# Fitting an antibody to L-rhamnose mutarotase

This site on L-rhamnose mutarotase from Verminephrobacter eiseniae mixes charged side chains, nonpolar patches and exposed loop backbone. An antibody Fv must cover the greasy parts while replacing the hydrogen bonds that buried polar groups once made with water.

Target: MSTEKVAFRMFLIPGCAAEYQRRHAAIWPELSALLRAAGVSDYSIYLDQEHHVLFATLRRSRAHGMDALPAHPVMRRWWAHMADIMRYGTDGTPIVEPLPCMFHMD

Starting antibody: VH: QVQLVQSGAEVKKPGASVKVSCKAFGYTFTFYLMHWVRQAPGQGLEWVGWINPLDGKTRYAQKFQGRVTMTRDTSISTAYMELSRLRSDDTAVYYCARFGSPSLYDYGYYWGQGTMVTVSS VL: DIQMTQSPSSVSASVGDRVTIACQASQSINKYLNWYQQRPGKAPQLLIYKASTLASGVPSRFSGSGSGTDFTLTINSLQPEDFATYYCQQSFSQPATFGGGTKLEIK

Here is the predicted structure of the unmutated complex.
């Protein structure tokens, strides 16, 4: 019952769509477990191929632990693993831009 | 309190190598990239590269490829930059810097005091 | 790499003046632009991040604006301690890149 839907965008390096998809098909079991433990479910990532923009949506519990993920060793190792094919800021983590919800229908 | 403390000034001859250290205090060393930036006398800031202390991965500016090696020792929270085959135009102040991380909600930018490296015959 | 072009390279001004410094990126960096102040013999210090947000302890006479490719730093009512060199730096994409700097000199 107590879940909310969120959306955000990230940025793919041009030419890396197939590799991005391949790495997520081989997502680390410990990363999947971490995301679920943080209250994340129904997580989908879509690609705008023309602009190289990744759009993500997910559900999270209202008592979610997502704010702690950036400090988690597994999350940081995954970010390092993906750094060659995504646009990362000068802090070494992905550029992530939250998107406001403009409409929702149950 | 975040602080970056660098090793002292160096005078080197052309062809030699120099290794500069940067000890980090007051934050989790492995959570942030360590950048190296140099500044020749009277000139602007020039990015040399970074090291990720978590896994030791590095990225170097193209002009330094093959001459720079960045390493770290996580047990003492210290990063190192070694520049080889020095020439006179490598004379500069070398800074280590930890940039802010929006992902960690940390907007602090911290620079070491700088290490003057002078290359002269 | 994203190139940052900064202008002017130097400016002479008097205490109390208003000064504007420009920075242009070779491609859109959204709002991921920092401004630094560097006094002679010192390391750079952050003034502004995300184009317009003042860093902790920075006086309100400093302001930043812009997004995309064109950015400005404005210093209202210059003080004696503001005579320094100013750098922009993009934080949107690795590697970090800096503008060439603007030296602000007393007239």
């Amino acid at each position: 019952m107590s879940t909310e839907k969120v959306a955000f965008r990230m940025f793919l390096i041009p030419g890396c769509a197939a590799e991005y998809q391949r790495r997520h098909a081989a997502i680390w079991p410990e990363l999947s477990a971490l995301l679920r433990a943080a209250g994340v479910s129904d997580y989908s990532i879509y690609l705008d191929q023309e602009h190289h923009v990744l759009f993500a949506t997910l559900r999270r519990s209202r008592a979610h632990g997502m704010d702690a993920l950036p400090a988690h060793p597994v999350m940081r190792r995954w970010w390092a693993h993906m750094a060659d094919i995504m646009r990362y800021g000068t802090d070494g983590t992905p550029i992530v831009e939250p998107l406001p919800c403009m409409f929702h229908m149950d | 309190q975040v602080q970056l403390v660098q090793s002292g000034a160096e005078v080197k001859k052309p062809g030699a190598s120099v290794k500069v250290s940067c000890k980090a205090f007051g934050y989790t060393f492995t959570f942030y990239l360590m950048h190296w930036v140099r500044q020749a006398p009277g000139q602007g800031l020039e990015w040399v590269g970074w090291i990720n202390p978590l896994d030791g991965k590095t990225r170097y500016a193209q002009k330094f490829q093959g001459r720079v090696t960045m390493t770290r020792d996580t047990s003492i929270s210290t990063a190192y930059m070694e520049l080889s085959r020095l020439r006179s135009d490598d004379t500069a102040v070398y800074y280590c810097a930890r940039f802010g991380s929006p992902s960690l909600y940390d907007y602090g930018y911290y620079w070491g005091q700088g290490t003057m490296v002078t290359v002269s015959s | 790499d994203i190139q940052m072009t900064q202008s002017p390279s130097s400016v002479s001004a008097s205490v109390g003046d208003r000064v504007t410094i420009a920075c242009q990126a070779s491609q859109s960096i959204n709002k991921y632009l920092n401004w630094y102040q560097q006094r002679p013999g010192k390391a750079p210090q952050l003034l502004i991040y995300k184009a317009s947000t003042l860093a902790s302890g920075v006086p309100s006479r400093f302001s930043g604006s812009g997004s995309g490719t064109d950015f400005t730093l404005t210093i209202n009512s210059l003080q004696p301690e503001d005579f320094a060199t100013y750098y922009c730096q993009q934080s949107f994409s690795q590697p970090a890149t800096f503008g060439g700097g603007t030296k602000l000199e007393i007239k």

All structures and outcomes here are computed, with no experiment behind them. Numbering is sequential along each chain, and residues given without a heavy-chain or light-chain label belong to the target.

## The light-chain loop and heavy-chain rim

Problem: A mutant combines light-chain A55Q, S91D, F92Y and S93N. Originally, light-chain Ala55 has no steady contact, Ser91 grazes the target, Phe92 rests on target Arg87 and Ile95, and Ser93 hydrogen-bonds to that arginine. What happens?

Solution: Predicted binding is about unchanged, so the start remains the running best. The aspartate bonds to Thr90 and the tyrosine to Arg87, but light-chain Tyr32 loses Ile95 and Glu97. Gains and losses may cancel.

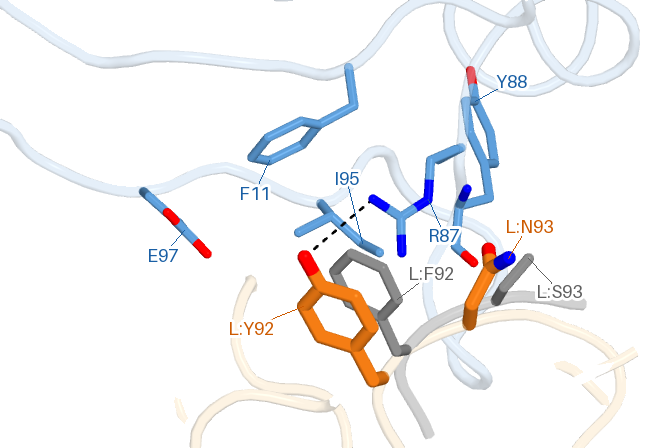
Light-chain F92Y and S93N near Arg87 and Ile95, with old side chains gray, new ones orange and target residues blue. Throughout, dashed lines are the polar contacts of just the one model drawn; the text goes by what most predictions agree on, which may be fewer bonds.

Problem: Heavy-chain L54Q and G100N replace a leucine lying against Arg76 and a glycine skimming Asp91. How does this mutant fare?

Solution: It is far inferior by the score and is dropped. No reliable pose emerges, so contacts cannot explain why.

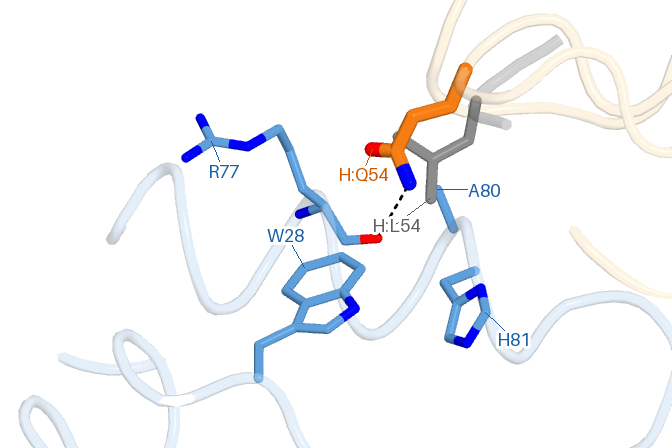
Heavy-chain L54Q with Arg77, Ala80 and His81, the old binder overlaid on the new pose.

Problem: Light-chain S93N and Q94S alter residues bonded to Arg87 and the Tyr88 backbone, respectively. What follows?

Solution: Predicted binding is slightly stronger, and both edits are kept. Both bonds disappear, while heavy-chain Ser103 gains Pro70; these contacts offer no clear explanation.

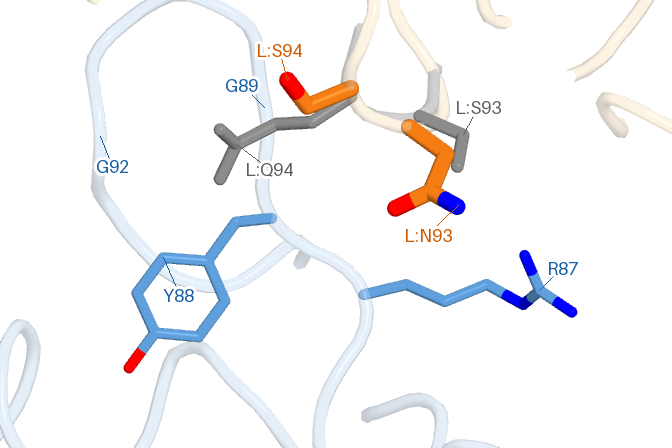
Light-chain S93N and Q94S beside Arg87 and Tyr88.

Problem: Heavy-chain T30D replaces a threonine grazing Arg76, and light-chain F92Q a ring touching Phe11, Arg87 and Ile95. What is the effect?

Solution: The pair is predicted to impair binding and is discarded. Glutamine keeps Ile95 and bonds to Glu97, while aspartate finds no steady partner. Lost aromatic packing may be responsible, though neither edit is isolated.

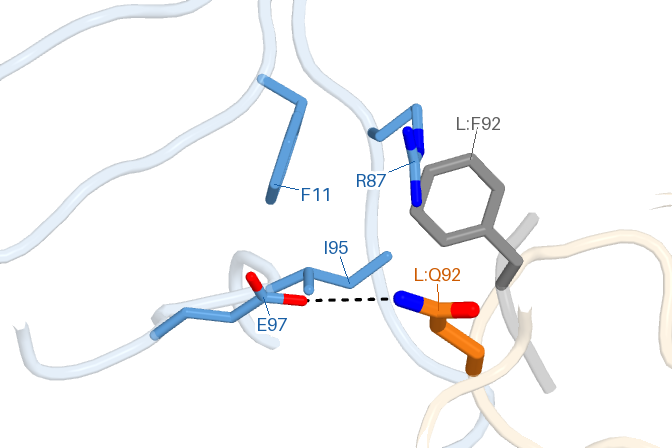
Light-chain F92Q among Phe11, Arg87, Ile95 and Glu97.

Problem: Heavy-chain F31L changes a residue that touches Ala71 and bonds through its backbone to Arg76. How does leucine compare?

Solution: Slightly superior by the score, it joins the running best. Both contacts persist, suggesting that this small nonpolar patch needs no ring.

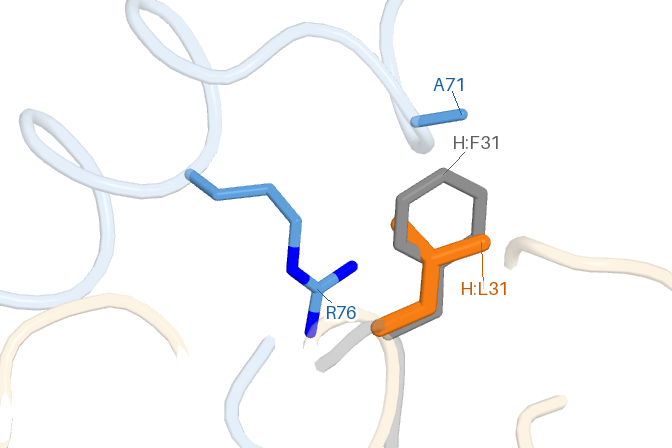
Heavy-chain F31L beside Ala71 and Arg76.

## Around the target's Thr90 loop

Problem: Heavy-chain L33H, N52W and P102K accompany light-chain N93I. The leucine covers Asp91 and Gly92, the heavy-chain asparagine lacks steady contact, and the others only brush the target. What results?

Solution: Predicted binding is far weaker, and nothing is kept. Without a dependable pose, the cause remains unknown.

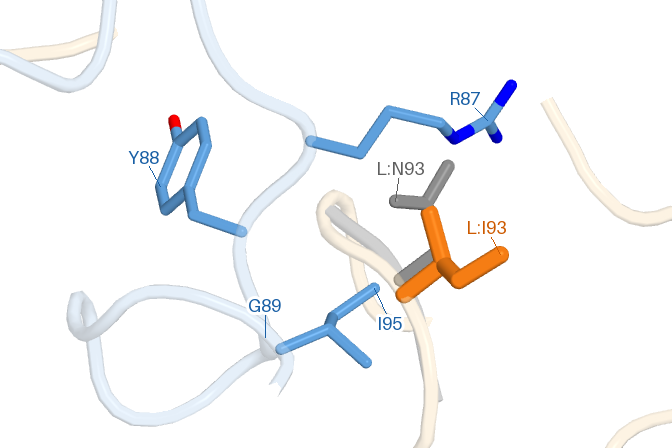
Light-chain N93I near Arg87 and Tyr88, the old binder overlaid on the new pose.

Problem: Heavy-chain L33W replaces that same leucine. Light-chain F92Y alters the ring on Arg87 and Ile95, while N93S and S94Q restore starting residues at positions now making little contact. How does the combination do?

Solution: It is predicted to improve binding and becomes the running best. Tryptophan covers Thr90 and Gly92, tyrosine bonds to Glu97, and glutamine lies against Tyr88, regaining its backbone bond. Heavy-chain Tyr105 also bonds to Asp67. Better loop coverage may help, but no single edit can be credited.

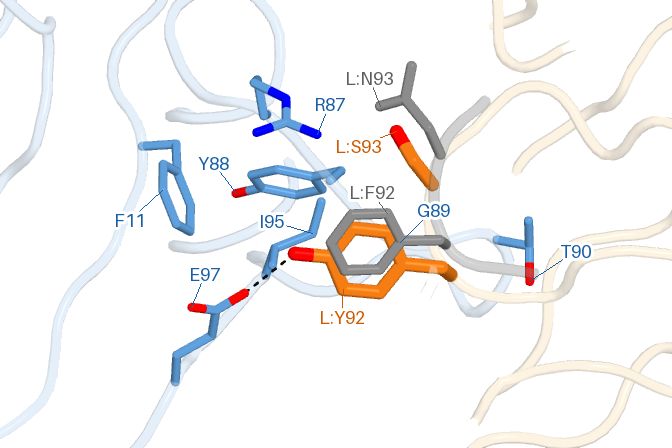
Light-chain F92Y and N93S near Arg87, Ile95 and Glu97, the old binder overlaid on the new pose.

## The helical face

Problem: Heavy-chain W33L and L104Y replace the tryptophan on Thr90 and Gly92 and a leucine on Pro70 and Ala71. What happens?

Solution: The mutant is inferior by the score and is set aside. Tyrosine adds bonds to Arg76 and the Pro70 backbone, yet heavy-chain Leu31 and Leu54 lose packing against target Arg76 and Arg77, respectively. Those losses, or the missing tryptophan, may outweigh the new bonds.

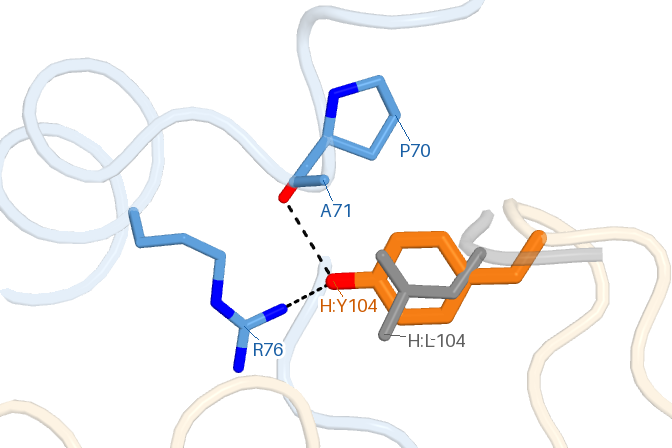
Heavy-chain L104Y beside Pro70, Ala71 and Arg76.

Problem: Heavy-chain L54W enlarges a residue resting on Arg76 and Arg77. Does size matter here?

Solution: Predicted binding hardly moves, so leucine stays. Tryptophan also reaches Pro73, but heavy-chain His35 and Lys57 lose bonds to the target backbone, plausibly offsetting the gain.

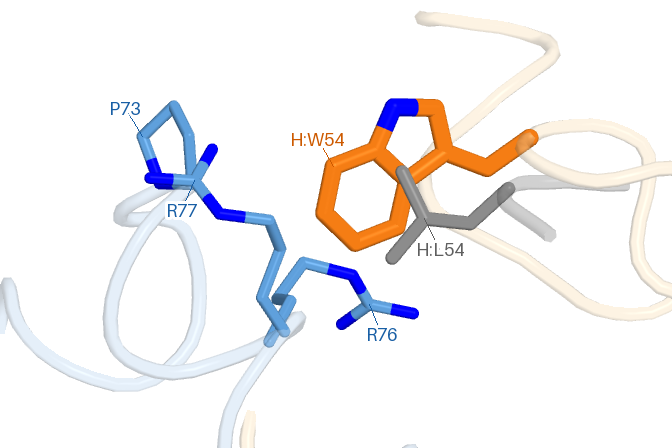
Heavy-chain L54W against Pro73, Arg76 and Arg77.

## The Thr90 loop and its flanks

Problem: Light-chain N30S and P95L replace an asparagine without steady contact and a proline grazing Thr90. What is the outcome?

Solution: Predicted binding is stronger, and both edits carry forward. Each new residue only skims the target, but heavy-chain His35 and Phe99 settle against target Thr90. The benefit may therefore be indirect, through a shift in how the loops sit.

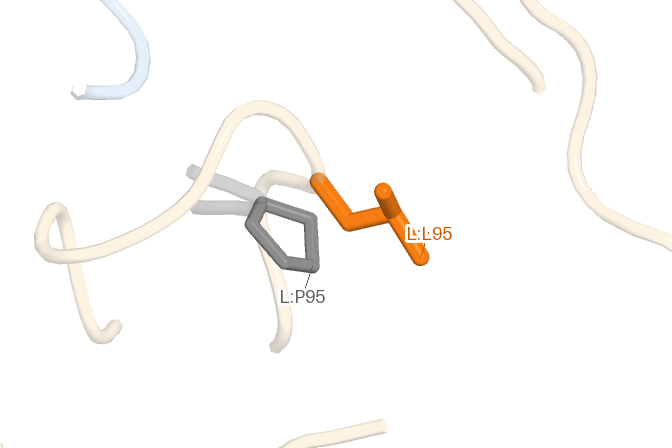
Light-chain P95L, with no target residue near enough to draw.

Problem: Heavy-chain S103Q lengthens a residue touching Pro70 and bonded to Thr93; light-chain T53N changes one with no steady partner. How do they fare?

Solution: They are predicted to improve binding slightly and are retained. Glutamine keeps serine's contacts, reaches Trp79 and bonds to the Pro94 backbone. Its reach is a plausible cause, since the asparagine stays unengaged, but the edits are not tested separately.

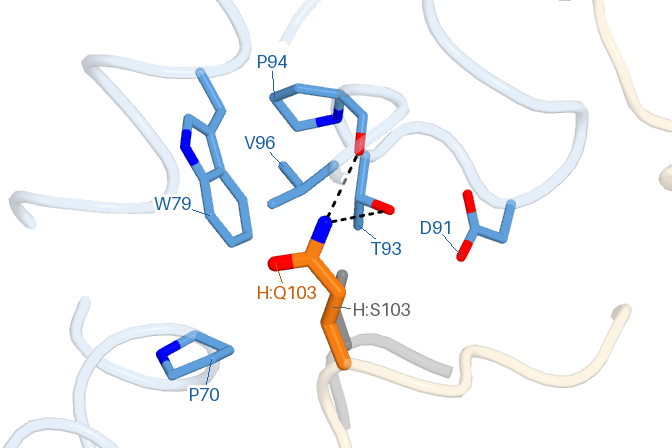
Heavy-chain S103Q among Pro70, Trp79, Thr93 and Pro94.

Problem: Heavy-chain N52K, K57M and Q103F accompany light-chain S93H. The asparagine grazes Ala80, the lysine bonds to its backbone, the glutamine bonds to Thr93 and Pro94, and the serine pairs backbones with Thr90. What follows?

Solution: Far inferior by the score, the mutant is dropped. Histidine keeps the backbone bond and phenylalanine still packs, but the old lysine and glutamine bonds vanish. Nonpolar replacements may leave those target groups unsatisfied, although any of the edits could contribute.

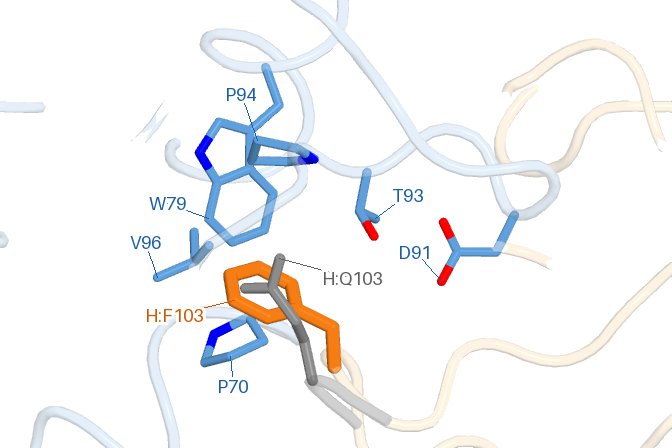
Heavy-chain Q103F among Pro70, Trp79, Thr93 and Pro94.

## The edge at Arg87 and Tyr88

Problem: Light-chain Q94T shortens a residue that lies on Tyr88 and bonds to the Ala83 and Tyr88 backbones. What does threonine do?

Solution: It is predicted to impair binding, so glutamine stays. Threonine merely brushes the loop and probably lacks the reach. Serine is tolerated here in an earlier paired mutant, so glutamine's value seems to depend on its surroundings.

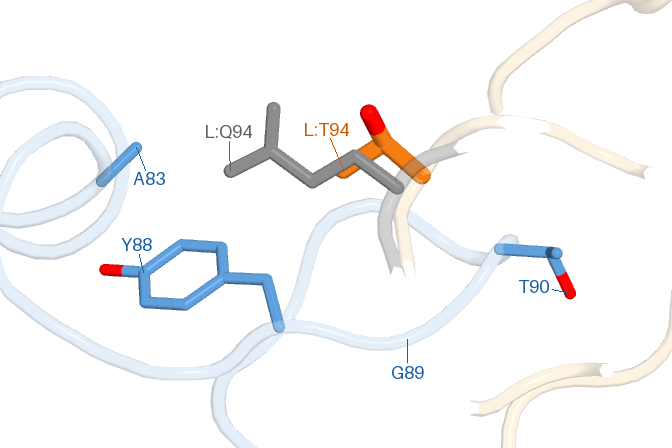
Light-chain Q94T near Ala83, Tyr88 and Thr90.

Problem: Light-chain Y92D and S93H replace the ring on Arg87 and Ile95 and the serine backbone-bonded to Thr90. How does this mutant compare?

Solution: Predicted binding is far weaker, and the running best stands. Aspartate forms a salt bridge with Arg87 and histidine leans on that arginine, but their Ile95 packing and Thr90 bond are gone. Charge pairing may substitute poorly for a ring, though histidine could share the blame.

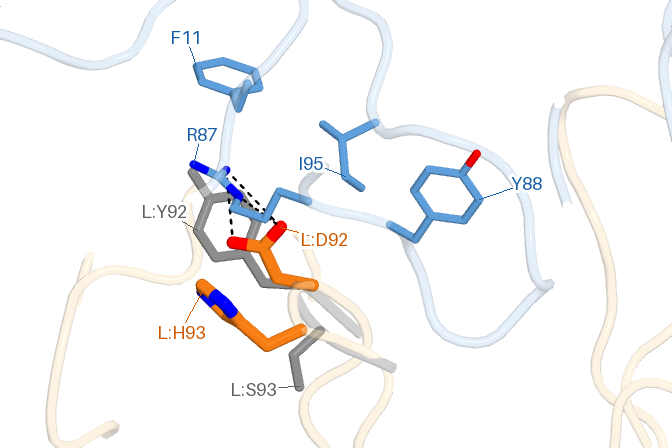
Light-chain Y92D and S93H near Arg87, Tyr88 and Ile95.

## The whole interface

The overall best carries heavy-chain F31L, L33W and S103Q with light-chain N30S, T53N, F92Y and P95L. Its predicted binding is far stronger than the start's.

Final antibody: VH: QVQLVQSGAEVKKPGASVKVSCKAFGYTFTLYWMHWVRQAPGQGLEWVGWINPLDGKTRYAQKFQGRVTMTRDTSISTAYMELSRLRSDDTAVYYCARFGSPQLYDYGYYWGQGTMVTVSS VL: DIQMTQSPSSVSASVGDRVTIACQASQSISKYLNWYQQRPGKAPQLLIYKASNLASGVPSRFSGSGSGTDFTLTINSLQPEDFATYYCQQSYSQLATFGGGTKLEIK

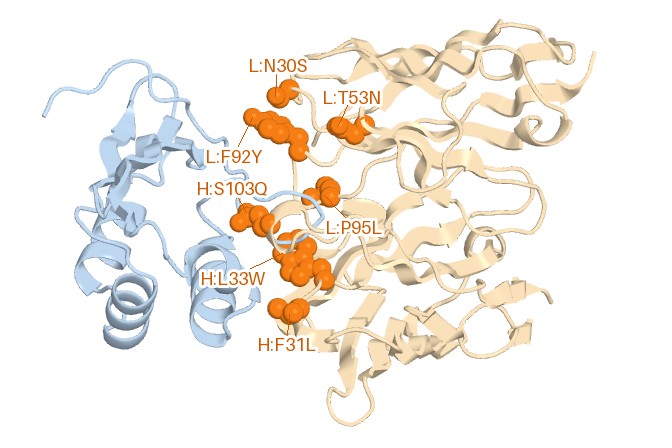
The final complex, target pale blue and binder pale orange, with side chains that differ from the start as orange spheres.

The predictions favor enclosing the target's Thr90 loop with heavy-chain Trp33, His35, Phe99 and Ser101. Leucines suffice at heavy-chain 31, 54 and 104 against the helices. Long polar side chains suit heavy-chain 57 and 103 and light-chain 94, where they reach target backbone, and aromatic rings suit light-chain 32 and 92, over target Ile95.

They disfavor threonine at light-chain 94. Less certainly, because these edits come in combinations, they also disfavor losing the light-chain 92 ring, histidine at light-chain 93, bulk at heavy-chain 52, and nonpolar residues at heavy-chain 57 and 103. An added hydrogen bond or salt bridge need not improve predicted binding when existing packing is lost.